Client: The target is an ADP-ribosylation factor, a small GTPase involved in membrane traffic, and my binder is a nanobody.

Target: MGLALTKIWRNLFGKKDMRILMVGLDAAGKTTILYKLKLGEVVTTIPTIGFNVETVEYKNISFTVWDVGGQDKIRPLWRHYYSNTDGLIFVVDSNDRERINDARDELARMLSEDELRDAALLVFANKQDLPNAMSATDVTEKLQLSNIRNRHWYIQSTCATSGDGLYEGLDWLSRTLASKSSS

Starting nanobody: QVQLQESGGGLVAAGGSLRLSCAASGNTFNIDVMGWYRQAPGKERELVASISSSGSTYYADSVKGRFTISRDNAKNTVYLAMASLKPEDTAVYYCAALEPRYVGGRIYMGGQKLYWGQGTQVTVSS

This is the structural model for those sequences.
């Protein structure tokens, strides 16, 4: 049963080689999403002080996953990992009102990087199963997504532990990346 | 654990050249990005140049065109060739190496540790 997303993944992306960065603050649910997409298995991430990056190869697609936010001495080295990125998935803890402004600032910083200029942006408003979670509309406002220019973006409500919303978000991303490569 | 040993610092006249070396030893198989930082008296440590295992390079604006970073992956050694040195380049130069982390048999770039060398003094006299 845990392989249903794998079949959808194959149908959506086909044989195209793509590089997708999955980022967000620590504890936003990035590793849980990664394992739901690949193995149907949930793995708890270990919190860190520094820049967190995870890369998982599946078929023709590379996921690179990291926490944003970190030491000033490590942050300048992040550019070595941005190259050739087709899609950017930004994962937000919809229940973490205390850090939503930090998430906004980190997203804005990433979107200003020249190496990420052409990447499509998918936002996962994660942890929607929690009763007091911000709606996707609230997250859109807090992250100032409507101010984004010259970039395809989309926001999708998700619950990574159940897998809800992952297909819909990835469907948008797949179509968006396909239309860009056909030009 | 990864240990970094710098060499090649010293006193040089303005306009001169130096070549720094940094050898990495210990458990180095996960080291991907290495680089050079510098710290002048009273200033914060700043990135000067960095290089990935695939050869991708970065240079701070203040050293572009004058400094060249290179590496020998077989020796786990990174080099900084410094030319046209200025008194403003006077600093302690530190080698750094970035290590990702393994969790549950998977490689995570998160929680990386930045290893530092002891530093080597470069002094540029006018």
């Amino acid at each position: 049963m845990g392989l249903a997303l794998t079949k959808i993944w194959r149908n959506l992306f086909g044989k195209k080689d793509m590089r997708i960065l999955m980022v967000g603050l620590d504890a936003a649910g990035k590793t849980t999403i990664l394992y739901k997409l690949k193995l149907g298995e949930v793995v708890t991430t270990i919190p860190t002080i520094g820049f967190n990056v995870e890369t998982v190869e599946y078929k023709n697609i590379s996921f690179t996953v990291w926490d944003v936010g970190g030491q000033d001495k490590i942050r300048p080295l992040w550019r070595h990992y941005y190259s050739n990125t087709d899609g950017l998935i930004f994962v937000v803890d919809s229940n973490d009102r205390e850090r939503i402004n930090d998430a906004r600032d980190e997203l804005a910083r990433m979107l200003s990087e020249d190496e990420l200029r052409d990447a499509a942006l998918l936002v996962f408003a994660n942890k929607q199963d929690l009763p007091n979670a911000m709606s996707a509309t609230d997250v859109t406002e807090k992250l100032q997504l409507s101010n984004i220019r010259n970039r395809h973006w989309y926001i999708q409500s998700t619950c990574a532990t159940s897998g809800d919303g992952l297909y819909e978000g990835l469907d948008w991303l797949s179509r968006t990346l396909a239309s860009k490569s056909s030009s | 654990q990864v240990q970094l040993q710098e060499s090649g610092g010293g006193l040089v006249a303005a306009g001169g050249s130096l070549r720094l070396s940094c050898a990495a030893s210990g458990n180095t198989f996960n080291i991907d990005v290495m680089g050079w930082y510098r710290q002048a008296p009273g200033k914060e440590r700043e990135l000067v140049a960095s290089i990935s295992s695939s050869g991708s390079t970065y240079y701070a604006d203040s050293v572009k065109g004058r400094f060249t970073i290179s590496r020998d992956n077989a020796k786990n050694t990174v080099y900084l060739a410094m030319a046209s040195l200025k008194p403003e380049d006077t600093a302690v130069y530190y080698c750094a190496a970035l290590e990702p982390r393994y969790v549950g048999g998977r490689i995570y770039m998160g929680g990386q540790k930045l290893y530092w060398g002891q530093g080597t003094q470069v002094t540029v006299s006018s």

Where does it sit?

Consultant: On a helical stretch of the target spanning I74 to Y81, plus K73 in the adjoining loop. Numbering runs sequentially along each chain, without an antibody scheme. Every structure and binding outcome here is computed rather than measured.

Client: The nanobody's L114, in CDR3, rests against the target's K73 and I74. Is L114D predicted to outperform the starting design?

Consultant: No, it is predicted to underperform, and it has no reliable pose. Aspartate might seem a partner for lysine, but leucine probably serves by covering I74 and the hydrocarbon stem of K73.

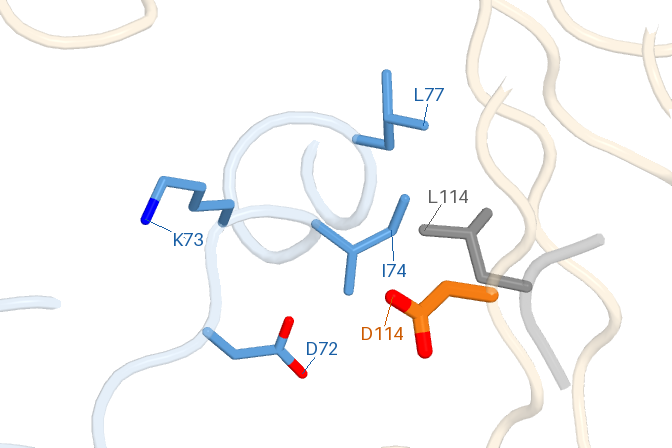
L114D near the target's K73, I74 and L77, with the old side chain gray, the new one orange and target residues blue. In every panel, a dashed line is a polar contact in that particular model; the text goes by what most predictions agree on, which may be fewer bonds.

Client: In CDR2, S50 hydrogen-bonds to and lies against the target's H80, while G111 in CDR3 has no lasting contact. Is S50I+G111N likely to make the binder stickier?

Consultant: No, likely far less sticky. Its placement is uncertain. Isoleucine cannot make serine's hydrogen bond and may crowd H80, though G111N could contribute too.

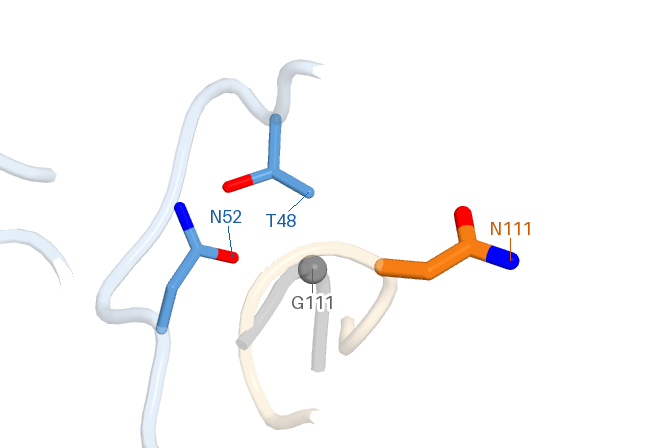
G111N, overlaid on the earlier pose, near the target's T48 and N52.

Client: With S50L+Y108M, does it become less sticky? Besides S50, that replaces CDR3's Y108, which grazes the target's T31.

Consultant: Yes, far less sticky in the prediction, again without a dependable pose. Both bulky, greasy replacements suggest that position 50 needs something small and polar, but neither comes alone.

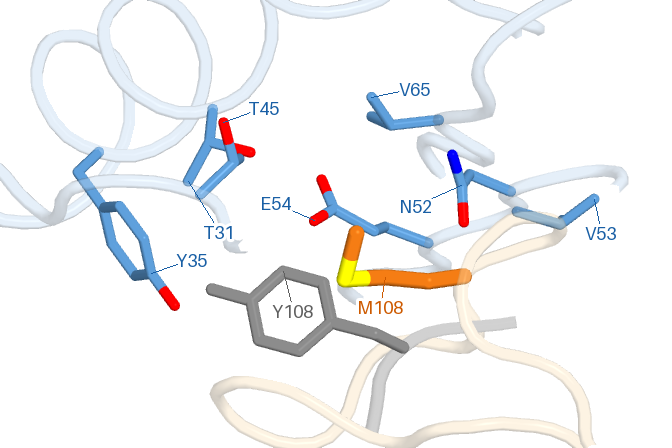
Y108M, overlaid on the earlier pose, near the target's T31, V53 and V65.

Client: In CDR3, L98 presses on the target's I74 and L77, and M109 on its Y81. Would L98V+M109H compromise the hold?

Consultant: Yes, it would likely weaken it. No pose is trustworthy, but valine is shorter and histidine more polar, so either could erode hydrophobic packing.

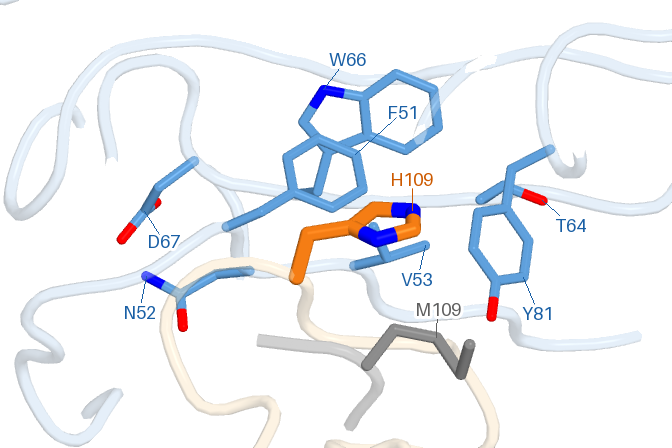
M109H, overlaid on the earlier pose, near the target's W66, D67 and Y81.

Client: S56 in CDR2 just brushes the target's H80, and L114 covers its K73 and I74. Tighter or looser after S56A+L114G?

Consultant: Looser, by prediction, with no settled pose. Glycine removes the leucine side chain entirely, which fits the aspartate result, although S56A may share responsibility. The starting design remains the current lead.

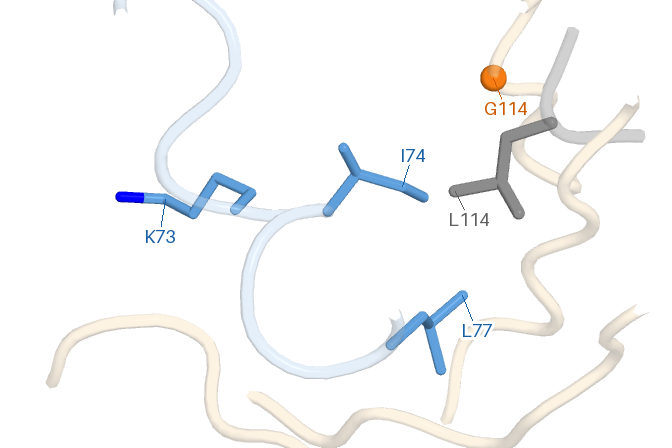
L114G beside the target's K73, I74 and L77.

Client: CDR2's I51 only skims the target's H80, and G111 has no regular partner. Does I51T+G111K outperform the current lead?

Consultant: Yes, it is predicted to, and both substitutions carry forward. T51 still skims H80, and K111 lightly touches the target's G50 and D67. The pose shifts, letting the nanobody's S56 hydrogen-bond to H80 and its Q112 pack against W78. Those gains, and perhaps lysine's attraction to D67, may explain it, but neither substitution can be credited alone.

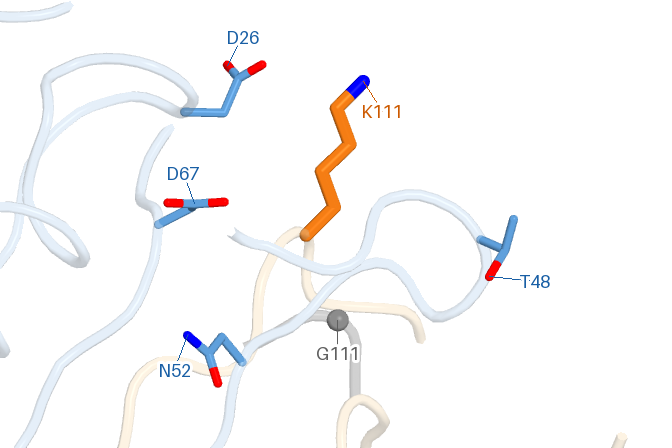
G111K near the target's D26, N52 and D67.

Client: S56 now has that bond to H80, while CDR3's Y102 has no consistent contact. Is S56I+Y102W likely to make it stickier?

Consultant: No, likely unchanged, so the current lead stays. I56 loses the bond and W102 finds no partner. Meanwhile the nanobody's R45 meets the target's K73, and its Y58 packs on H80 and hydrogen-bonds to S83, possibly compensating.

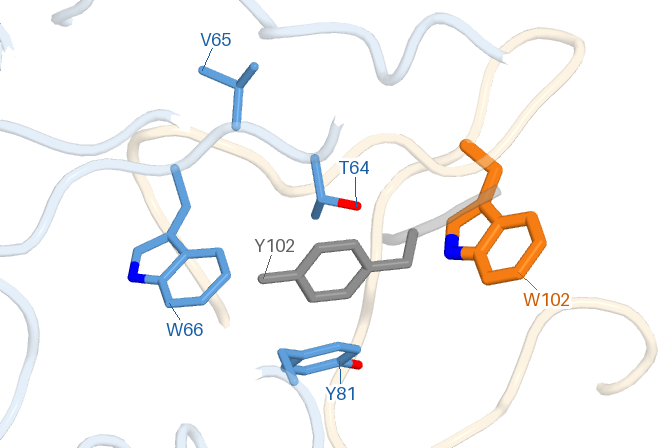
Y102W with the target's T64, W66 and Y81.

Client: P100 in CDR3 makes no sustained contact. With P100F, does the binder become less sticky?

Consultant: No, it is predicted to become stickier, and this is now the current lead. The pose adjusts and F100 packs against the target's Y81. A large ring probably covers aromatic surface that proline cannot reach.

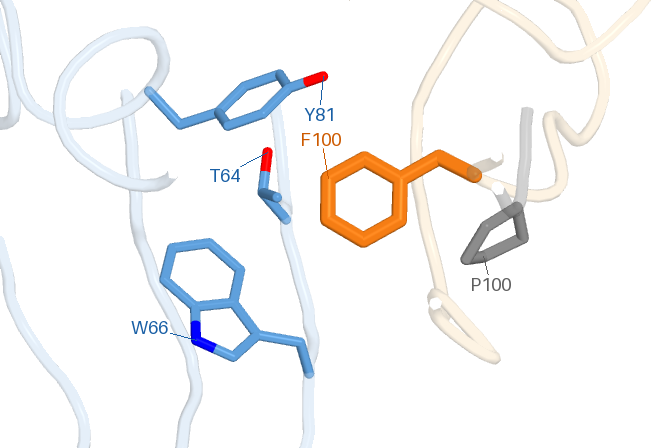
P100F, with the old binder overlaid on the new pose, beside the target's T64, W66 and Y81.

Client: L114 still leans on the target's K73 and I74. Would L114Y compromise the hold?

Consultant: Yes, likely severely. Y114 keeps I74 and hydrogen-bonds to the target's Q71, but leaves K73. In the shifted pose, the nanobody's Y37 gains the target's L77 while its Q112 loses I74. With aspartate and glycine also faring worse, leucine's size and shape appear to matter more than an extra hydrogen bond.

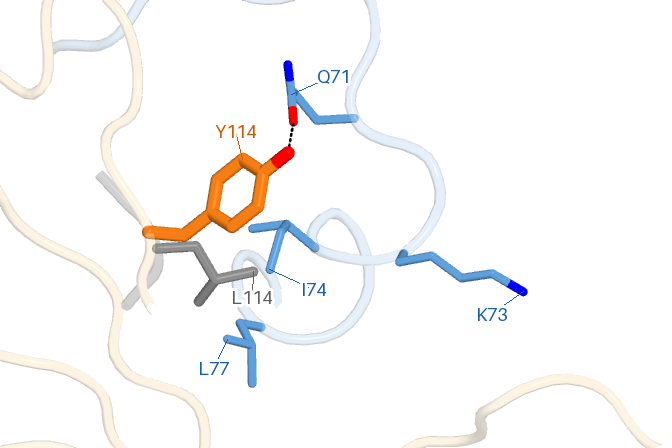
L114Y among the target's Q71, K73, I74 and L77.

Client: F100 sits on the target's Y81, and Y108 now grazes its L34 and V65. Tighter or looser after F100Y+Y108D?

Consultant: Much looser, as modelled. The binder moves, leaving Y100 only brushing Y81, and D108 only brushing the target's F51, N52 and V53. Contact with the target's W78 passes from the nanobody's Q112 to its M109. Either the added hydroxyl or the new charge could be responsible.

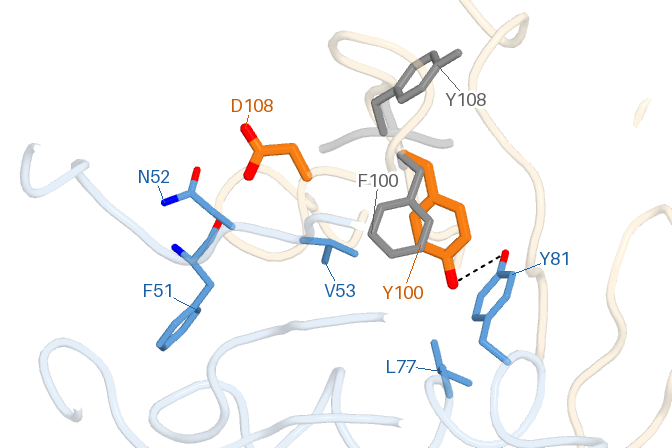
F100Y+Y108D, with the old binder overlaid on the new pose, near the target's F51, V53 and Y81.

Client: Does Y108E alone, replacing that same lightly touching tyrosine, outperform the current lead?

Consultant: No, it is predicted to underperform badly. The pose changes and E108 keeps no stable contact. Tyrosine's faint contacts hardly explain so large a loss. Since the methionine and aspartate variants also suffer, its ring may help hold CDR3 in position.

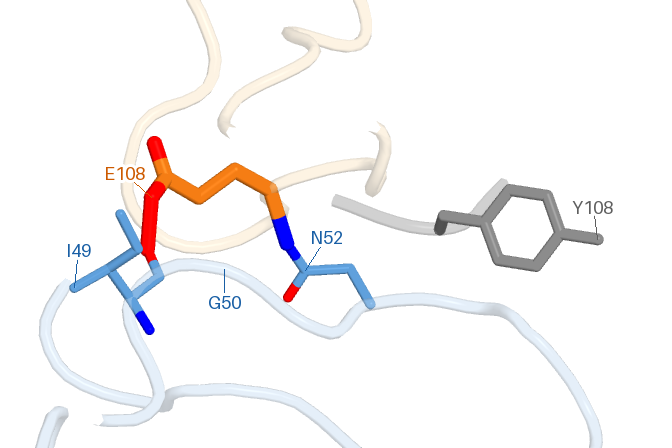
Y108E, with the old binder overlaid on the new pose, near the target's I49, G50 and N52.

Client: In CDR3, V103 has no fixed partner, and G110 makes a backbone hydrogen bond with the target's V65. Is V103A+G110S likely to make it stickier?

Consultant: No, likely about the same, so neither is kept. A103 remains unengaged, and in a shifted pose S110 gives up the bond and grazes the target's N52, V53 and D67. The contacts don't explain why that costs so little.

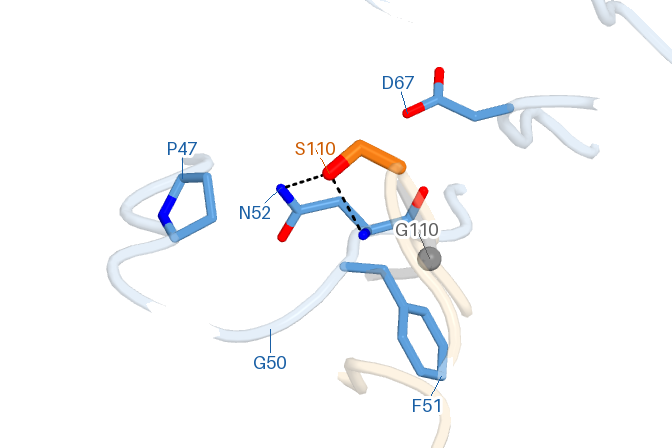
G110S, with the old binder overlaid on the new pose, near the target's F51, N52 and D67.

Client: CDR2's T57 skims the target's H80, and L98 packs against its I74 and L77. With T57N+L98S, does it become less sticky?

Consultant: Yes, the prediction is far less sticky. The pose moves; N57 still skims H80, while S98 loses I74 and merely brushes L77 and Y81. As with valine, a shorter side chain probably leaves this hydrophobic patch uncovered, though neither step isolates position 98.

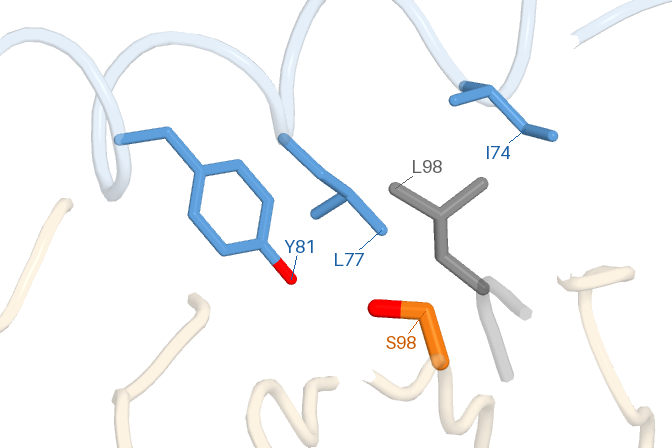
L98S facing the target's I74, L77 and Y81.

Client: Y102 is still unengaged, and CDR3's I107 lies on the target's T64. Would Y102R+I107H compromise the hold?

Consultant: Unlikely; the hold would probably tighten, making this the current lead. R102 has no steady partner, but H107 packs on the target's S62 and hydrogen-bonds to its F63 backbone. As the pose shifts, the nanobody's Y108 pairs backbones with F63 and its F100 reaches T64 and V65, although its Q112 loses packing on W78. CDR3 seems to fit better along this strand, but R102 could help indirectly.

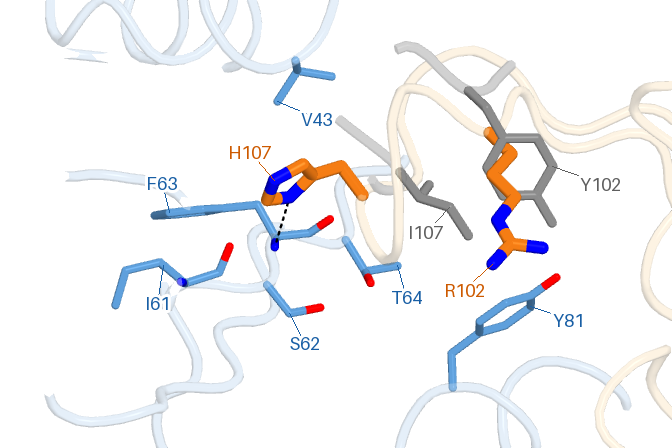
Y102R+I107H with the target's S62, F63, T64 and Y81.

Client: Tighter or looser after H107R, replacing the histidine that touches the target's S62 and F63?

Consultant: Looser, in the prediction. R107 finds no lasting contact and the pose slips. The nanobody's Y108 loses its F63 bond and T64 packing, and its F100 loses V65. Histidine's compact ring probably anchors the loop in a way that long, flexible arginine cannot.

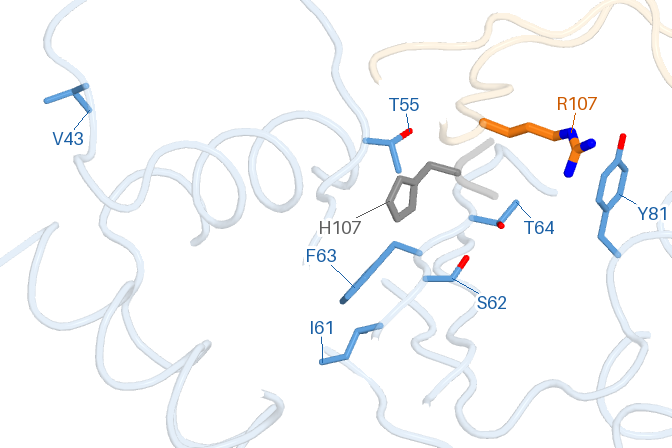
H107R beside the target's S62, F63 and T64.

Client: Which design is best overall, and what does this target want?

Consultant: The one carrying I51T+P100F+Y102R+I107H+G111K. It is predicted to bind far better than the start, with moderate confidence in its interface.

Final nanobody: QVQLQESGGGLVAAGGSLRLSCAASGNTFNIDVMGWYRQAPGKERELVASTSSSGSTYYADSVKGRFTISRDNAKNTVYLAMASLKPEDTAVYYCAALEFRRVGGRHYMGKQKLYWGQGTQVTVSS

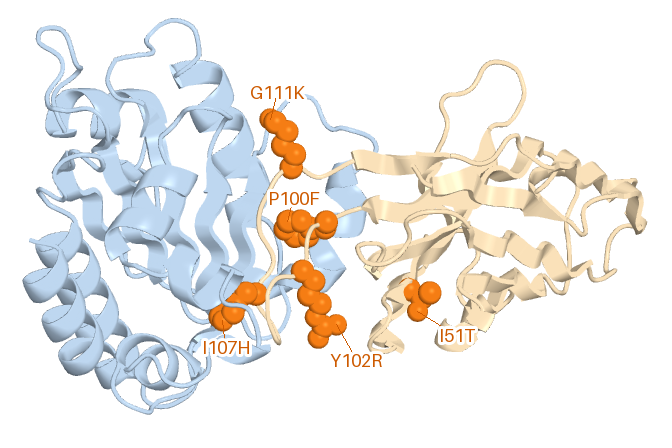
The final complex, with the target pale blue, the binder pale orange and side chains that differ from the start as orange spheres.

Consultant: The predictions favor hydrophobic cover over the target's K73 stem, I74, P76 and L77. The nanobody's L98 and L114 supply it, alongside V33, Y37, L47 and W116. At the target's H80 they favor a small hydrogen-bonding residue at binder position 50, while the bond from 56 appears replaceable.

They also favor CDR3 lying along the target's strand from S62 to W66. That means phenylalanine at 100 against Y81 and W66, histidine at 107 reaching the F63 backbone, and tyrosine at 108, whose backbone pairs with F63 and V65. Binder positions 102 and 103 make no steady contact and look more tolerant.

Avoid aspartate, glycine or tyrosine at 114, acidic residues at 108 and arginine at 107. Bulky hydrophobics at 50 and shorter side chains at 98 also look unfavorable, though that evidence comes only from paired substitutions.